# Reshaping a nanobody against a RidA family protein

Our target was a RidA family protein from Aromatoleum: MSEITRIGGNHRMSNVVRFQNVLYLAGQVPDKADAPFADQTREVLGKVENVLNANGSRKENILSAQIFITDMRHFQTMNEVWDQWVPDGHAPARATVEARLASPGKLIEVCVIAAVAD

We began with this nanobody: QVQLVESGGGLVQAGGSLRLSCTASGRTDDEVYDAWFRQAPGKERDRVSAINVEEGIKWYHDSVKGRFTISRDNAKNTVYLQMNSLKPEDTAVYYCAAIFFSDDEDYSLKIYWGQGTQVTVSS

Co-folded model of the target and the binder:
């Protein structure tokens, strides 16, 4: 049985859990809650990529992306940012839904599952 | 709260080497990653290298792989970037980043940035 490795975090949660060369990332939200939605999206995708890179992965290895936005009227803007970011031929399984997030002013949260890169 | 000071930048001829240092004060047990970024004039800030504090896993952008090495000295709270075989396209302001887990406002990473150090590589 493969070992579960928990990286970062506290008694309540981990930043990353690794099992059988699969990385389960904690949801990422922007720090800059005053920023426009597109900028918040860029910040969050950057955080996802930083975490992947520091854990032996990269954005081409994303298997699944669950995206929560506070208002579906942002969906087109989200896709414009996403389309510039996602590598050709490596689009992950993706779902986007509307949800109230835990902190006011944070408009997007992204939860990623990825494979460790070769 | 966390303050980062970069040093080691400067002017160097192509093919030369520099070692960047980033020393932190006010660091806590919550640090998860250290990273180096760079920003060339008129361009976005790009990721250069990262290190996982707990496991020591290192990452390098393809453009620097084999030439740059990231390392961390935990006793000194210092992260290094050894830059060898420098090219003119490596010219940029280099920033260190310390990346912390935070649960103050529903769980994300907080990034603290240094002020930057200029690296200029002449032909």
């Amino acid at each position: 049985m493969s070992e579960i490795t928990r990286i970062g975090g506290n008694h309540r949660m981990s930043n990353v859990v690794r099992f059988q060369n699969v990385l389960y990332l904690a949801g990422q939200v922007p720090d800059k809650a005053d920023a426009p939605f597109a900028d918040q999206t860029r910040e969050v995708l950057g955080k996802v990529e930083n975490v992947l890179n520091a854990n032996g992965s990269r954005k081409e290895n994303i298997l699944s992306a669950q995206i929560f936005i506070t208002d579906m009227r942002h969906f087109q803007t989200m896709n414009e940012v996403w389309d510039q970011w996602v590598p050709d031929g490596h689009a992950p399984a993706r779902a986007t839904v509307e949800a109230r997030l835990a902190s006011p002013g944070k408009l997007i949260e992204v939860c990623v599952i990825a494979a460790v890169a070769d | 709260q966390v303050q980062l000071v970069e040093s080691g930048g400067g002017l160097v001829q192509a093919g030369g080497s520099l070692r960047l240092s980033c020393t932190a004060s006010g660091r806590t047990d919550d640090e998860v990653y250290d990273a180096w970024f760079r920003q060339a004039p008129g361009k976005e800030r790009d990721r250069v290298s990262a290190i996982n504090v707990e496991e020591g896993i290192k990452w390098y952008h393809d453009s620097v792989k084999g030439r740059f090495t990231i390392s961390r000295d935990n006793a000194k709270n210092t992260v290094y970037l050894q830059m060898n075989s420098l090219k003119p396209e490596d010219t940029a302001v280099y920033y260190c980043a310390a990346i912390f887990f935070s649960d103050d406002e529903d769980y994300s990473l907080k990034i603290y940035w240094g002020q930057g150090t200029q690296v200029t590589v002449s032909s």

The site spanned a target helix, from Lys47 to Asn55, strands carrying Ile7, Asn15 and Arg18, and loops including Gly8, Met13 and Asp31. Residues are numbered sequentially along each chain, without antibody conventions, and every mutation was in the binder. All the structures and changes in binding came from computation, not measurement.

## Tyr33→Thr/Leu109→Val

The Tyr33→Thr/Leu109→Val candidate was predicted to associate less readily than the running best, our starting design. The binder's Tyr33, in CDR1, had lain against the target helix and hydrogen-bonded to target Asn15 and Asn55, while the Leu109 backbone, in CDR3, bonded to target Lys47. Threonine may have lacked the reach, but the variant could not be placed reliably.

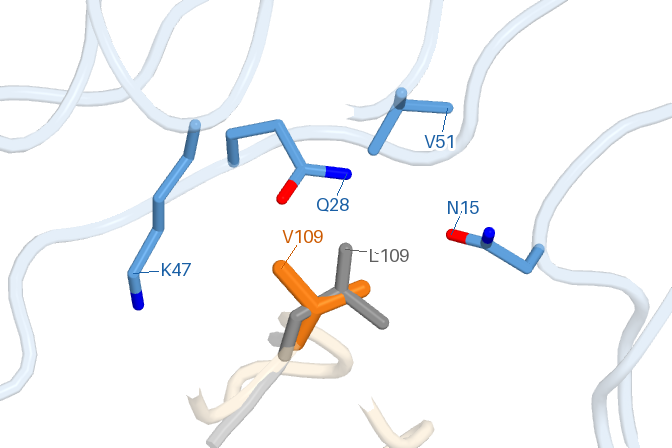
Leu109→Val near target Asn15, Gln28, Lys47 and Val51, with the old side chain gray, the new one orange and target residues blue. The close-ups each come from a single predicted structure, whose polar contacts are dashed; some don't hold up in repeat predictions, and the text doesn't count them.

## Ser102→Gly

The Ser102→Gly variant was predicted to be about as good a binder as the running best. This CDR3 serine had no lasting contact, and glycine only grazed target Asn10, so little changed at the interface. Serine stayed.

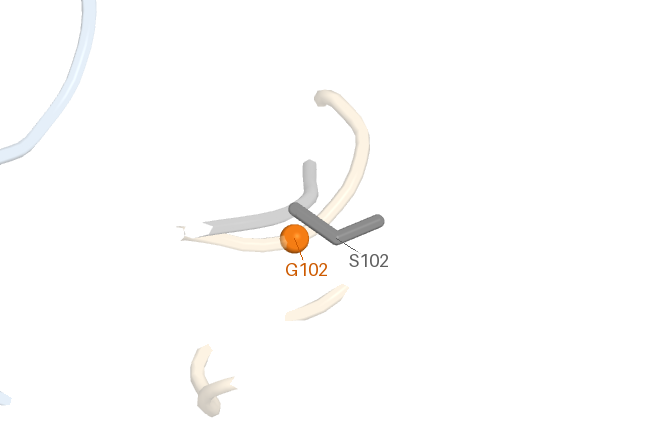
Ser102→Gly, with no target residue close enough to draw.

## Asn52→Leu

With Asn52→Leu, binding was expected to be severely compromised. In CDR2, Asn52 had hydrogen-bonded to the target's Asn55 and Ala54 backbone. Leucine is similar in size but its side chain cannot make such bonds, which may explain why no convincing complex emerged.

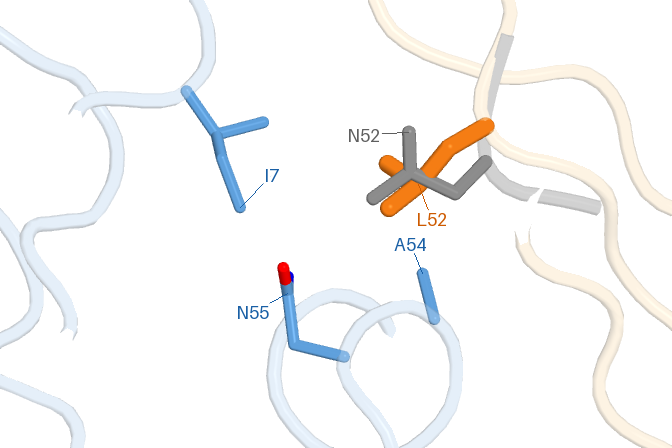
Asn52→Leu beside target Ile7, Ala54 and Asn55.

## Trp59→Tyr/Ser102→Gly

The Trp59→Tyr/Ser102→Gly candidate was modelled as associating about as readily as the running best, and was not kept. Tyrosine rested against target Asn53 as tryptophan had, and position 102 stayed unengaged. Elsewhere, binder Ile57 gained contact with target Asn55 and binder Tyr107 with target Arg12, while binder Glu54 lost its hydrogen bond to the target's Gly8 backbone.

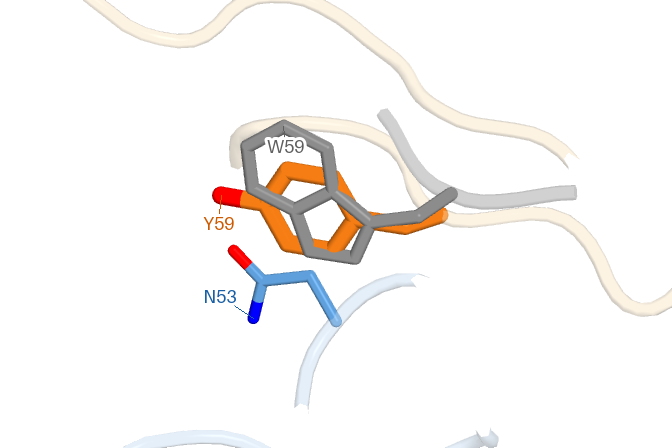
Trp59→Tyr beside target Asn53.

## Tyr33→Trp/Asn52→Leu

Tyr33→Trp/Asn52→Leu gave a far worse predicted binder than the running best. Both original side chains had hydrogen-bonded to target Asn55, and without them the binder's placement was uncertain. Since the leucine had already done badly alone, we learned little about the tryptophan.

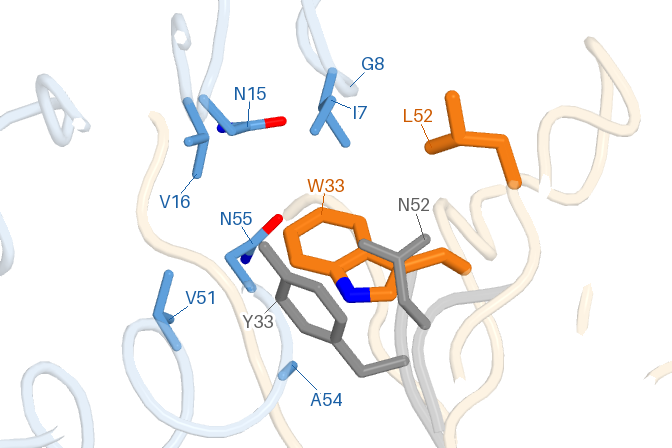
Tyr33→Trp/Asn52→Leu among target Ile7, Asn15, Val51, Ala54 and Asn55.

## Ile57→Arg/Ile111→Val

With Ile57→Arg/Ile111→Val, binding was expected to improve, and this became the running best. Both isoleucines had only skimmed the target. Arginine now lay against target Asn55 and Gly56 and reached target Asp118 for a salt bridge, while the Val111 backbone hydrogen-bonded to target Asp31. Either mutation, or both, could have supplied the gain.

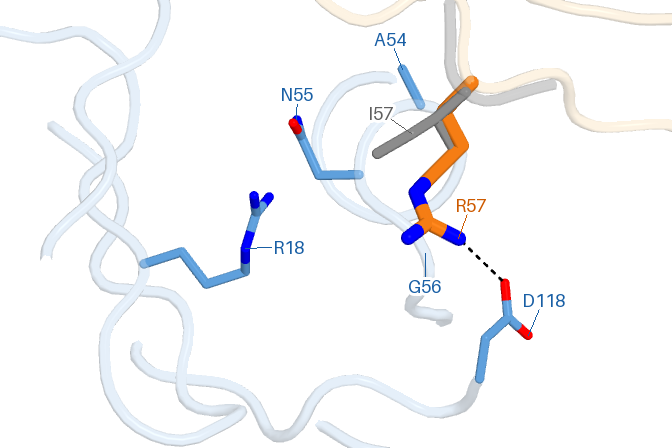
Ile57→Arg with target Arg18, Ala54, Asn55, Gly56 and Asp118.

## Ser102→Gly

On this new background, the Ser102→Gly candidate was predicted to associate less readily than the running best. Neither residue held a steady contact, so the contacts did not explain it. Glycine can loosen a loop, but any such cost had not shown up in the starting design.

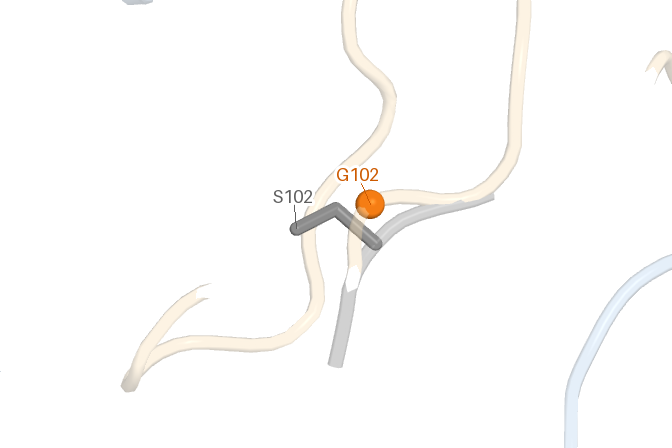
Ser102→Gly, with no target residue within drawing distance.

## Asn52→Phe/Phe101→His

The Asn52→Phe/Phe101→His variant was computed to be a much poorer binder than the running best. Binder Asn52 had bonded to target Asn55, and binder Phe101 had covered target Gly9, Asn10 and Met13. We had traded a small amide for a bulky ring and a nonpolar ring for a polar one. No trustworthy structure resulted, and the effects could not be separated.

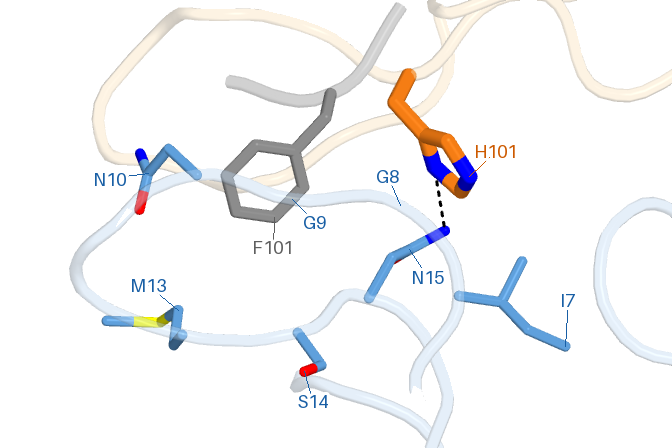
Phe101→His near target Gly9, Asn10, Met13 and Asn15.

## Ile99→Phe

With Ile99→Phe, predicted binding improved greatly, and the mutation was carried forward. Isoleucine at this CDR3 position had made no stable contact, whereas phenylalanine settled against target Asn50. Other contacts appeared too, including a hydrogen bond from binder Tyr107 to target Arg12 and packing of binder Val111 against target Lys47. The larger ring plausibly filled a gap beside the helix and helped seat the whole loop.

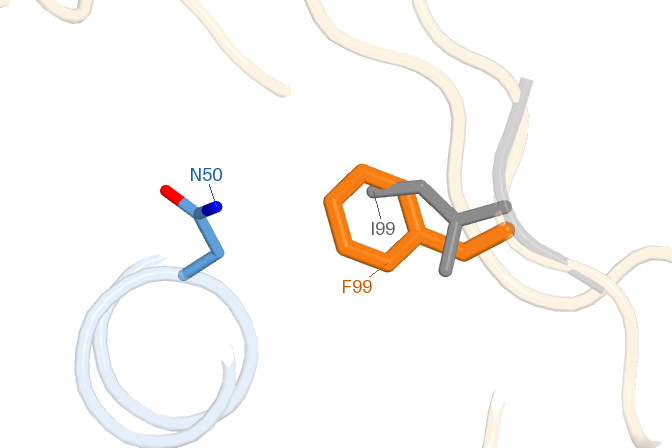
Ile99→Phe beside target Asn50.

## Asp30→Asn/Arg57→Phe

The Asp30→Asn/Arg57→Phe candidate was predicted to associate more readily, and took over as the running best. By now binder Arg57 showed no salt bridge and sat near the like charge of target Arg18. Phenylalanine removed that pairing and lay against target Ala54 and Gly56, although binder Phe101 lost contact with target Asn15. Position 30 had no steady contact either way. Relief of repulsion was an attractive explanation, but neither mutation was tested alone.

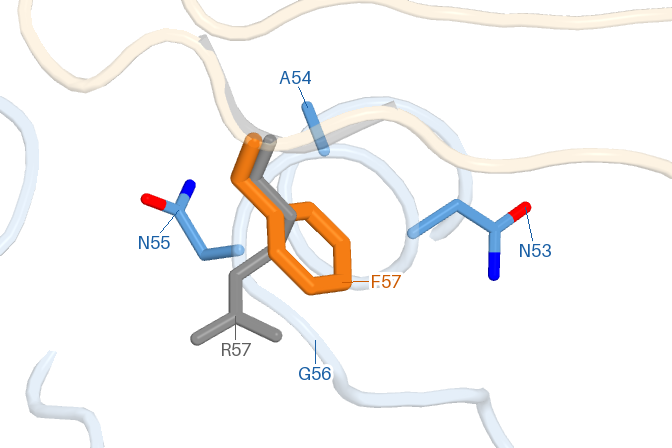
Arg57→Phe with target Asn53, Ala54, Asn55 and Gly56.

## Val32→Pro/Asn52→Phe

Val32→Pro/Asn52→Phe made a far worse binder than the running best in the predictions. Binder Val32 had leaned on target Gly8, and binder Asn52 had bonded to target Asn55; the variant found no dependable fit. Proline may have distorted CDR1, but notice that every replacement of Asn52 so far had accompanied a large loss.

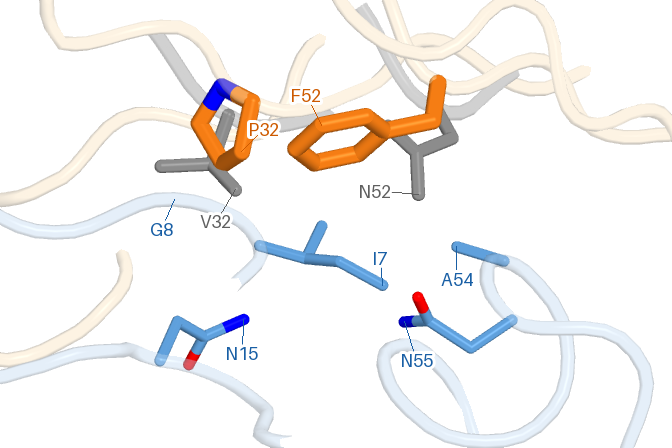
Val32→Pro/Asn52→Phe near target Ile7, Gly8, Asn15, Ala54 and Asn55.

## Asp34→Met/Trp59→Tyr

With Asp34→Met/Trp59→Tyr, binding was expected to be essentially untouched, and neither mutation was kept. Position 34 did not engage the target with either side chain, and tyrosine preserved the contact with target Asn53. A new hydrogen bond from binder Asp106 to target Ser103 brought no evident net benefit.

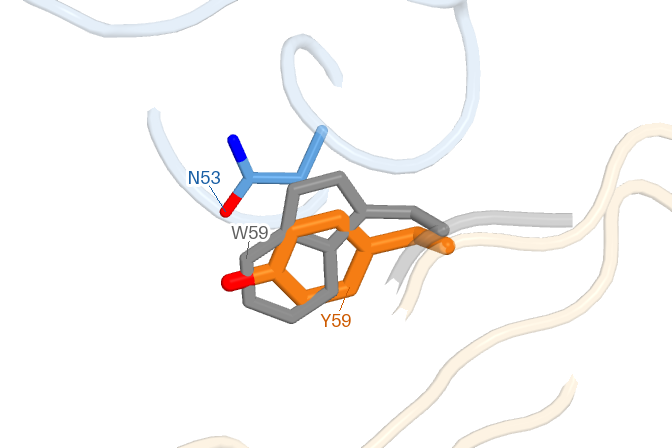
Trp59→Tyr next to target Asn53.

## Trp59→Tyr/Lys110→Arg

The Trp59→Tyr/Lys110→Arg candidate was computed to associate about as readily as the running best, which stayed in place. Tyrosine again met target Asn53, and arginine lay against target Asp31 as lysine had. It also came near the positive charge of target Lys106, without an apparent overall penalty.

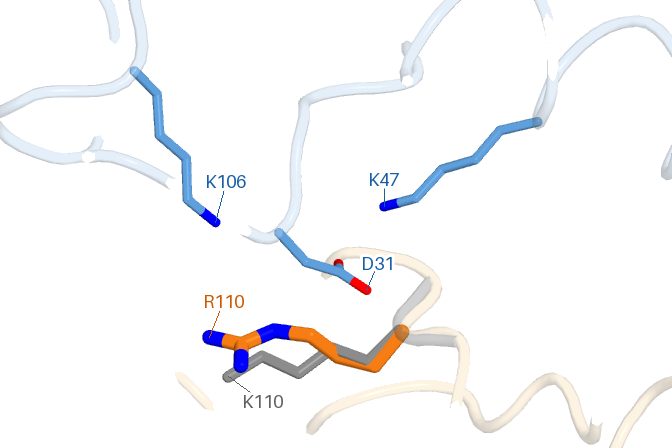
Lys110→Arg with target Asp31, Lys47 and Lys106.

## Leu109→Ala

The Leu109→Ala variant was predicted to be a worse binder than the running best. Alanine kept the backbone hydrogen bond to target Lys47 but lost leucine's packing against target Asn15. Binder Ser108 gained contacts with target Gln28, Val29 and Lys47, while binder Phe101 let go of target Gly9 and binder Tyr107 of target Arg12. Leucine's bulk therefore seemed to help position CDR3.

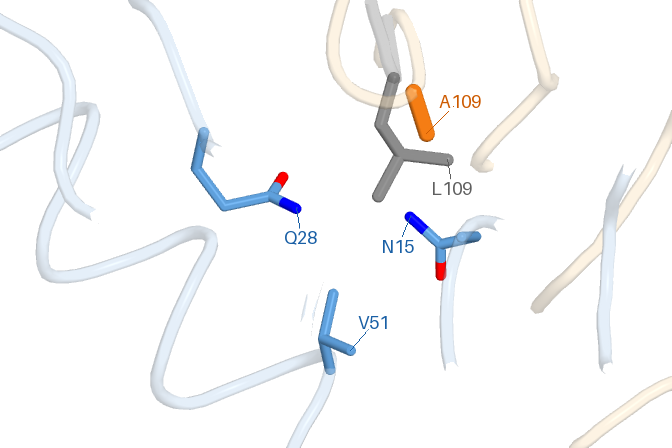
Leu109→Ala near target Asn15, Gln28 and Val51.

## Val32→Phe/Lys110→Pro

With Val32→Phe/Lys110→Pro, modelled binding was badly compromised. The valine had touched target Gly8 and the lysine target Asp31, but their replacements could not be located with confidence. Crowding by the ring or a proline kink in CDR3 could have been responsible.

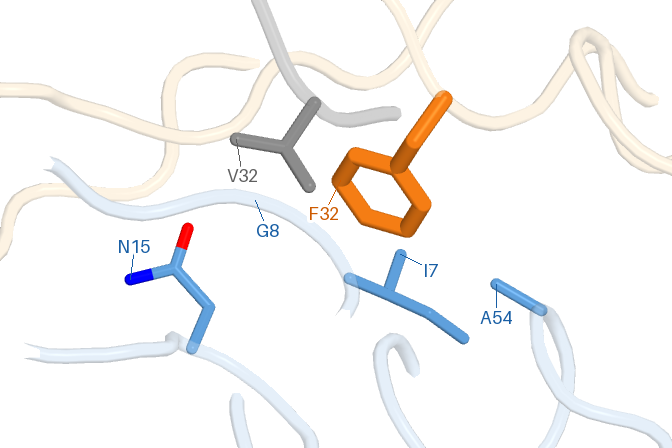
Val32→Phe near target Ile7, Gly8, Asn15 and Ala54.

## Trp59→Tyr

Carrying Trp59→Tyr alone, the binder was predicted to associate about as readily as the running best. Contact with target Asn53 persisted, and binder Asp106 again gained a bond to target Ser103. Either aromatic ring appeared sufficient here, and tryptophan remained.

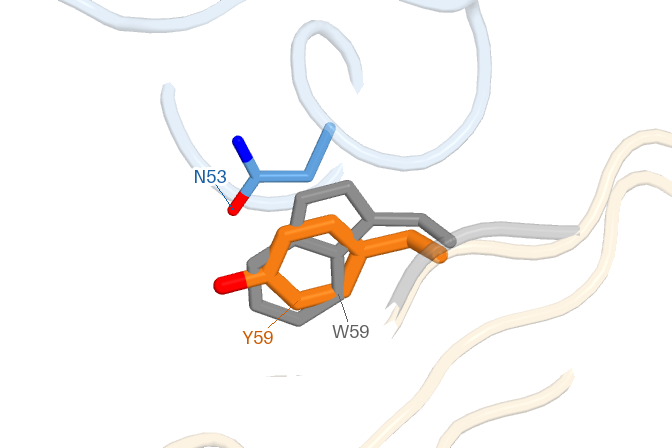
Trp59→Tyr alongside target Asn53.

## Ser108→Glu/Leu109→Val

Ser108→Glu/Leu109→Val gave a weaker predicted binder than the running best. Serine had merely brushed target Val29 and Lys106. Glutamate pressed against the former and made a salt bridge with the latter, but also approached the negative target Asp31. Valine retained leucine's contacts with target Asn15 and Lys47. Repulsion, or the shorter side chain at 109, may have outweighed the salt bridge.

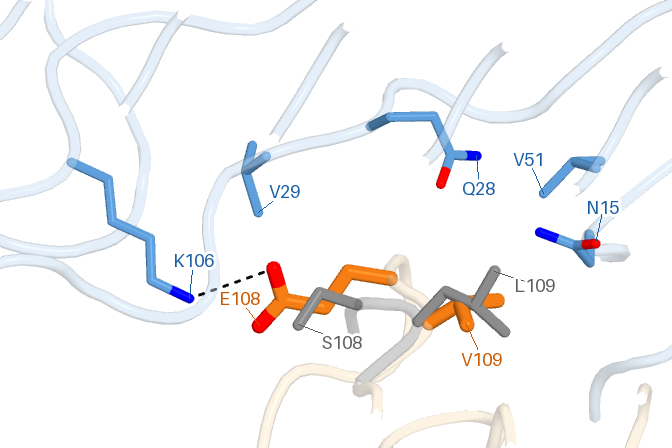
Ser108→Glu/Leu109→Val with target Asn15, Gln28, Val29, Val51 and Lys106.

## Tyr33→Phe/Tyr107→His

With Tyr33→Phe/Tyr107→His, binding was expected to suffer greatly. Phenylalanine still lay on the target helix but, lacking the hydroxyl, lost the hydrogen bonds to target Asn15 and Asn55. Histidine kept contact with target Met13 and bonded to target Asn10, but gave up target Arg12. Packing shifted elsewhere too, with binder Val32 leaving target Gly8 and binder Val111 leaving target Lys47. The lost tyrosine bonds were a plausible cause, though we could not divide the cost between the mutations.

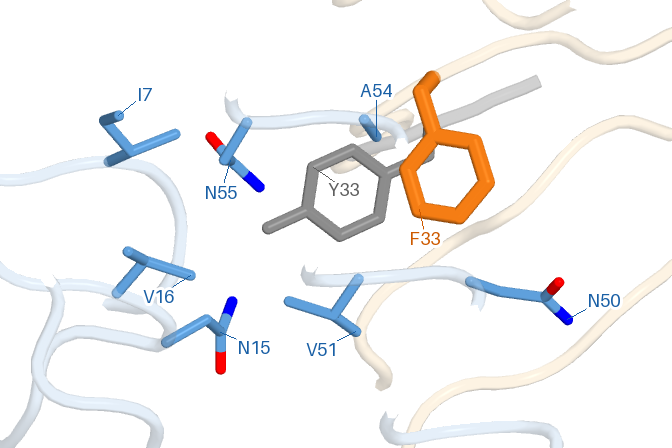
Tyr33→Phe among target Asn15, Asn50, Val51, Ala54 and Asn55.

## Asp30→Asn/Ile57→Phe/Ile99→Phe/Ile111→Val

The best design overall carried Asp30→Asn/Ile57→Phe/Ile99→Phe/Ile111→Val, and was predicted to bind far better than the start, with a confidently modelled interface. Here is its sequence: QVQLVESGGGLVQAGGSLRLSCTASGRTDNEVYDAWFRQAPGKERDRVSAINVEEGFKWYHDSVKGRFTISRDNAKNTVYLQMNSLKPEDTAVYYCAAFFFSDDEDYSLKVYWGQGTQVTVSS

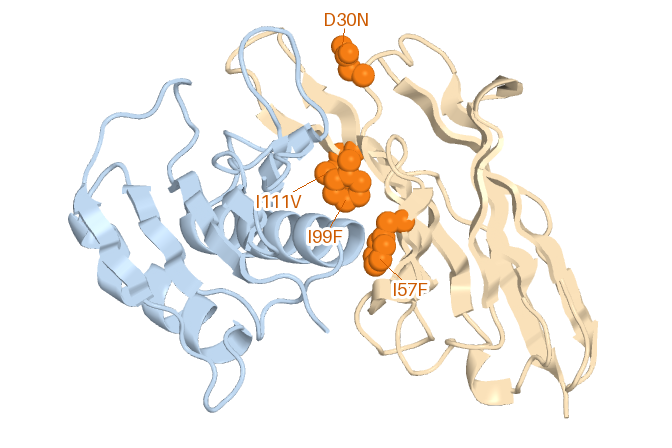
The whole final complex, with the target pale blue, the binder pale orange and side chains that differ from the start as orange spheres.

So what did this target want from a binder? The predictions favored a polar core, with binder Tyr33 and Asn52 hydrogen-bonding to target Asn55 and the tyrosine also reaching target Asn15. Around it they favored aromatic packing, most clearly binder Phe99 against target Asn50. Binder Phe57 at the end of the helix, and Phe101 and Tyr107 over target Met13, fitted the same picture, though they were only changed alongside other mutations.

Further along CDR3, the favored design had a full-sized leucine at 109, with backbone hydrogen bonds from 109 to target Lys47 and from 111 to target Asp31. Binder position 59 accepted tryptophan or tyrosine, and 110 lysine or arginine.

Above all, the predictions argued against a nonpolar replacement for binder Asn52. They also disfavored alanine at 109 and gave no support to glycine at 102. With less certainty, because the mutations came in pairs, they favored leaving Tyr33 alone, avoiding bulk at 32 and proline at 32 or 110, and keeping like charges away from target Arg18 and Asp31.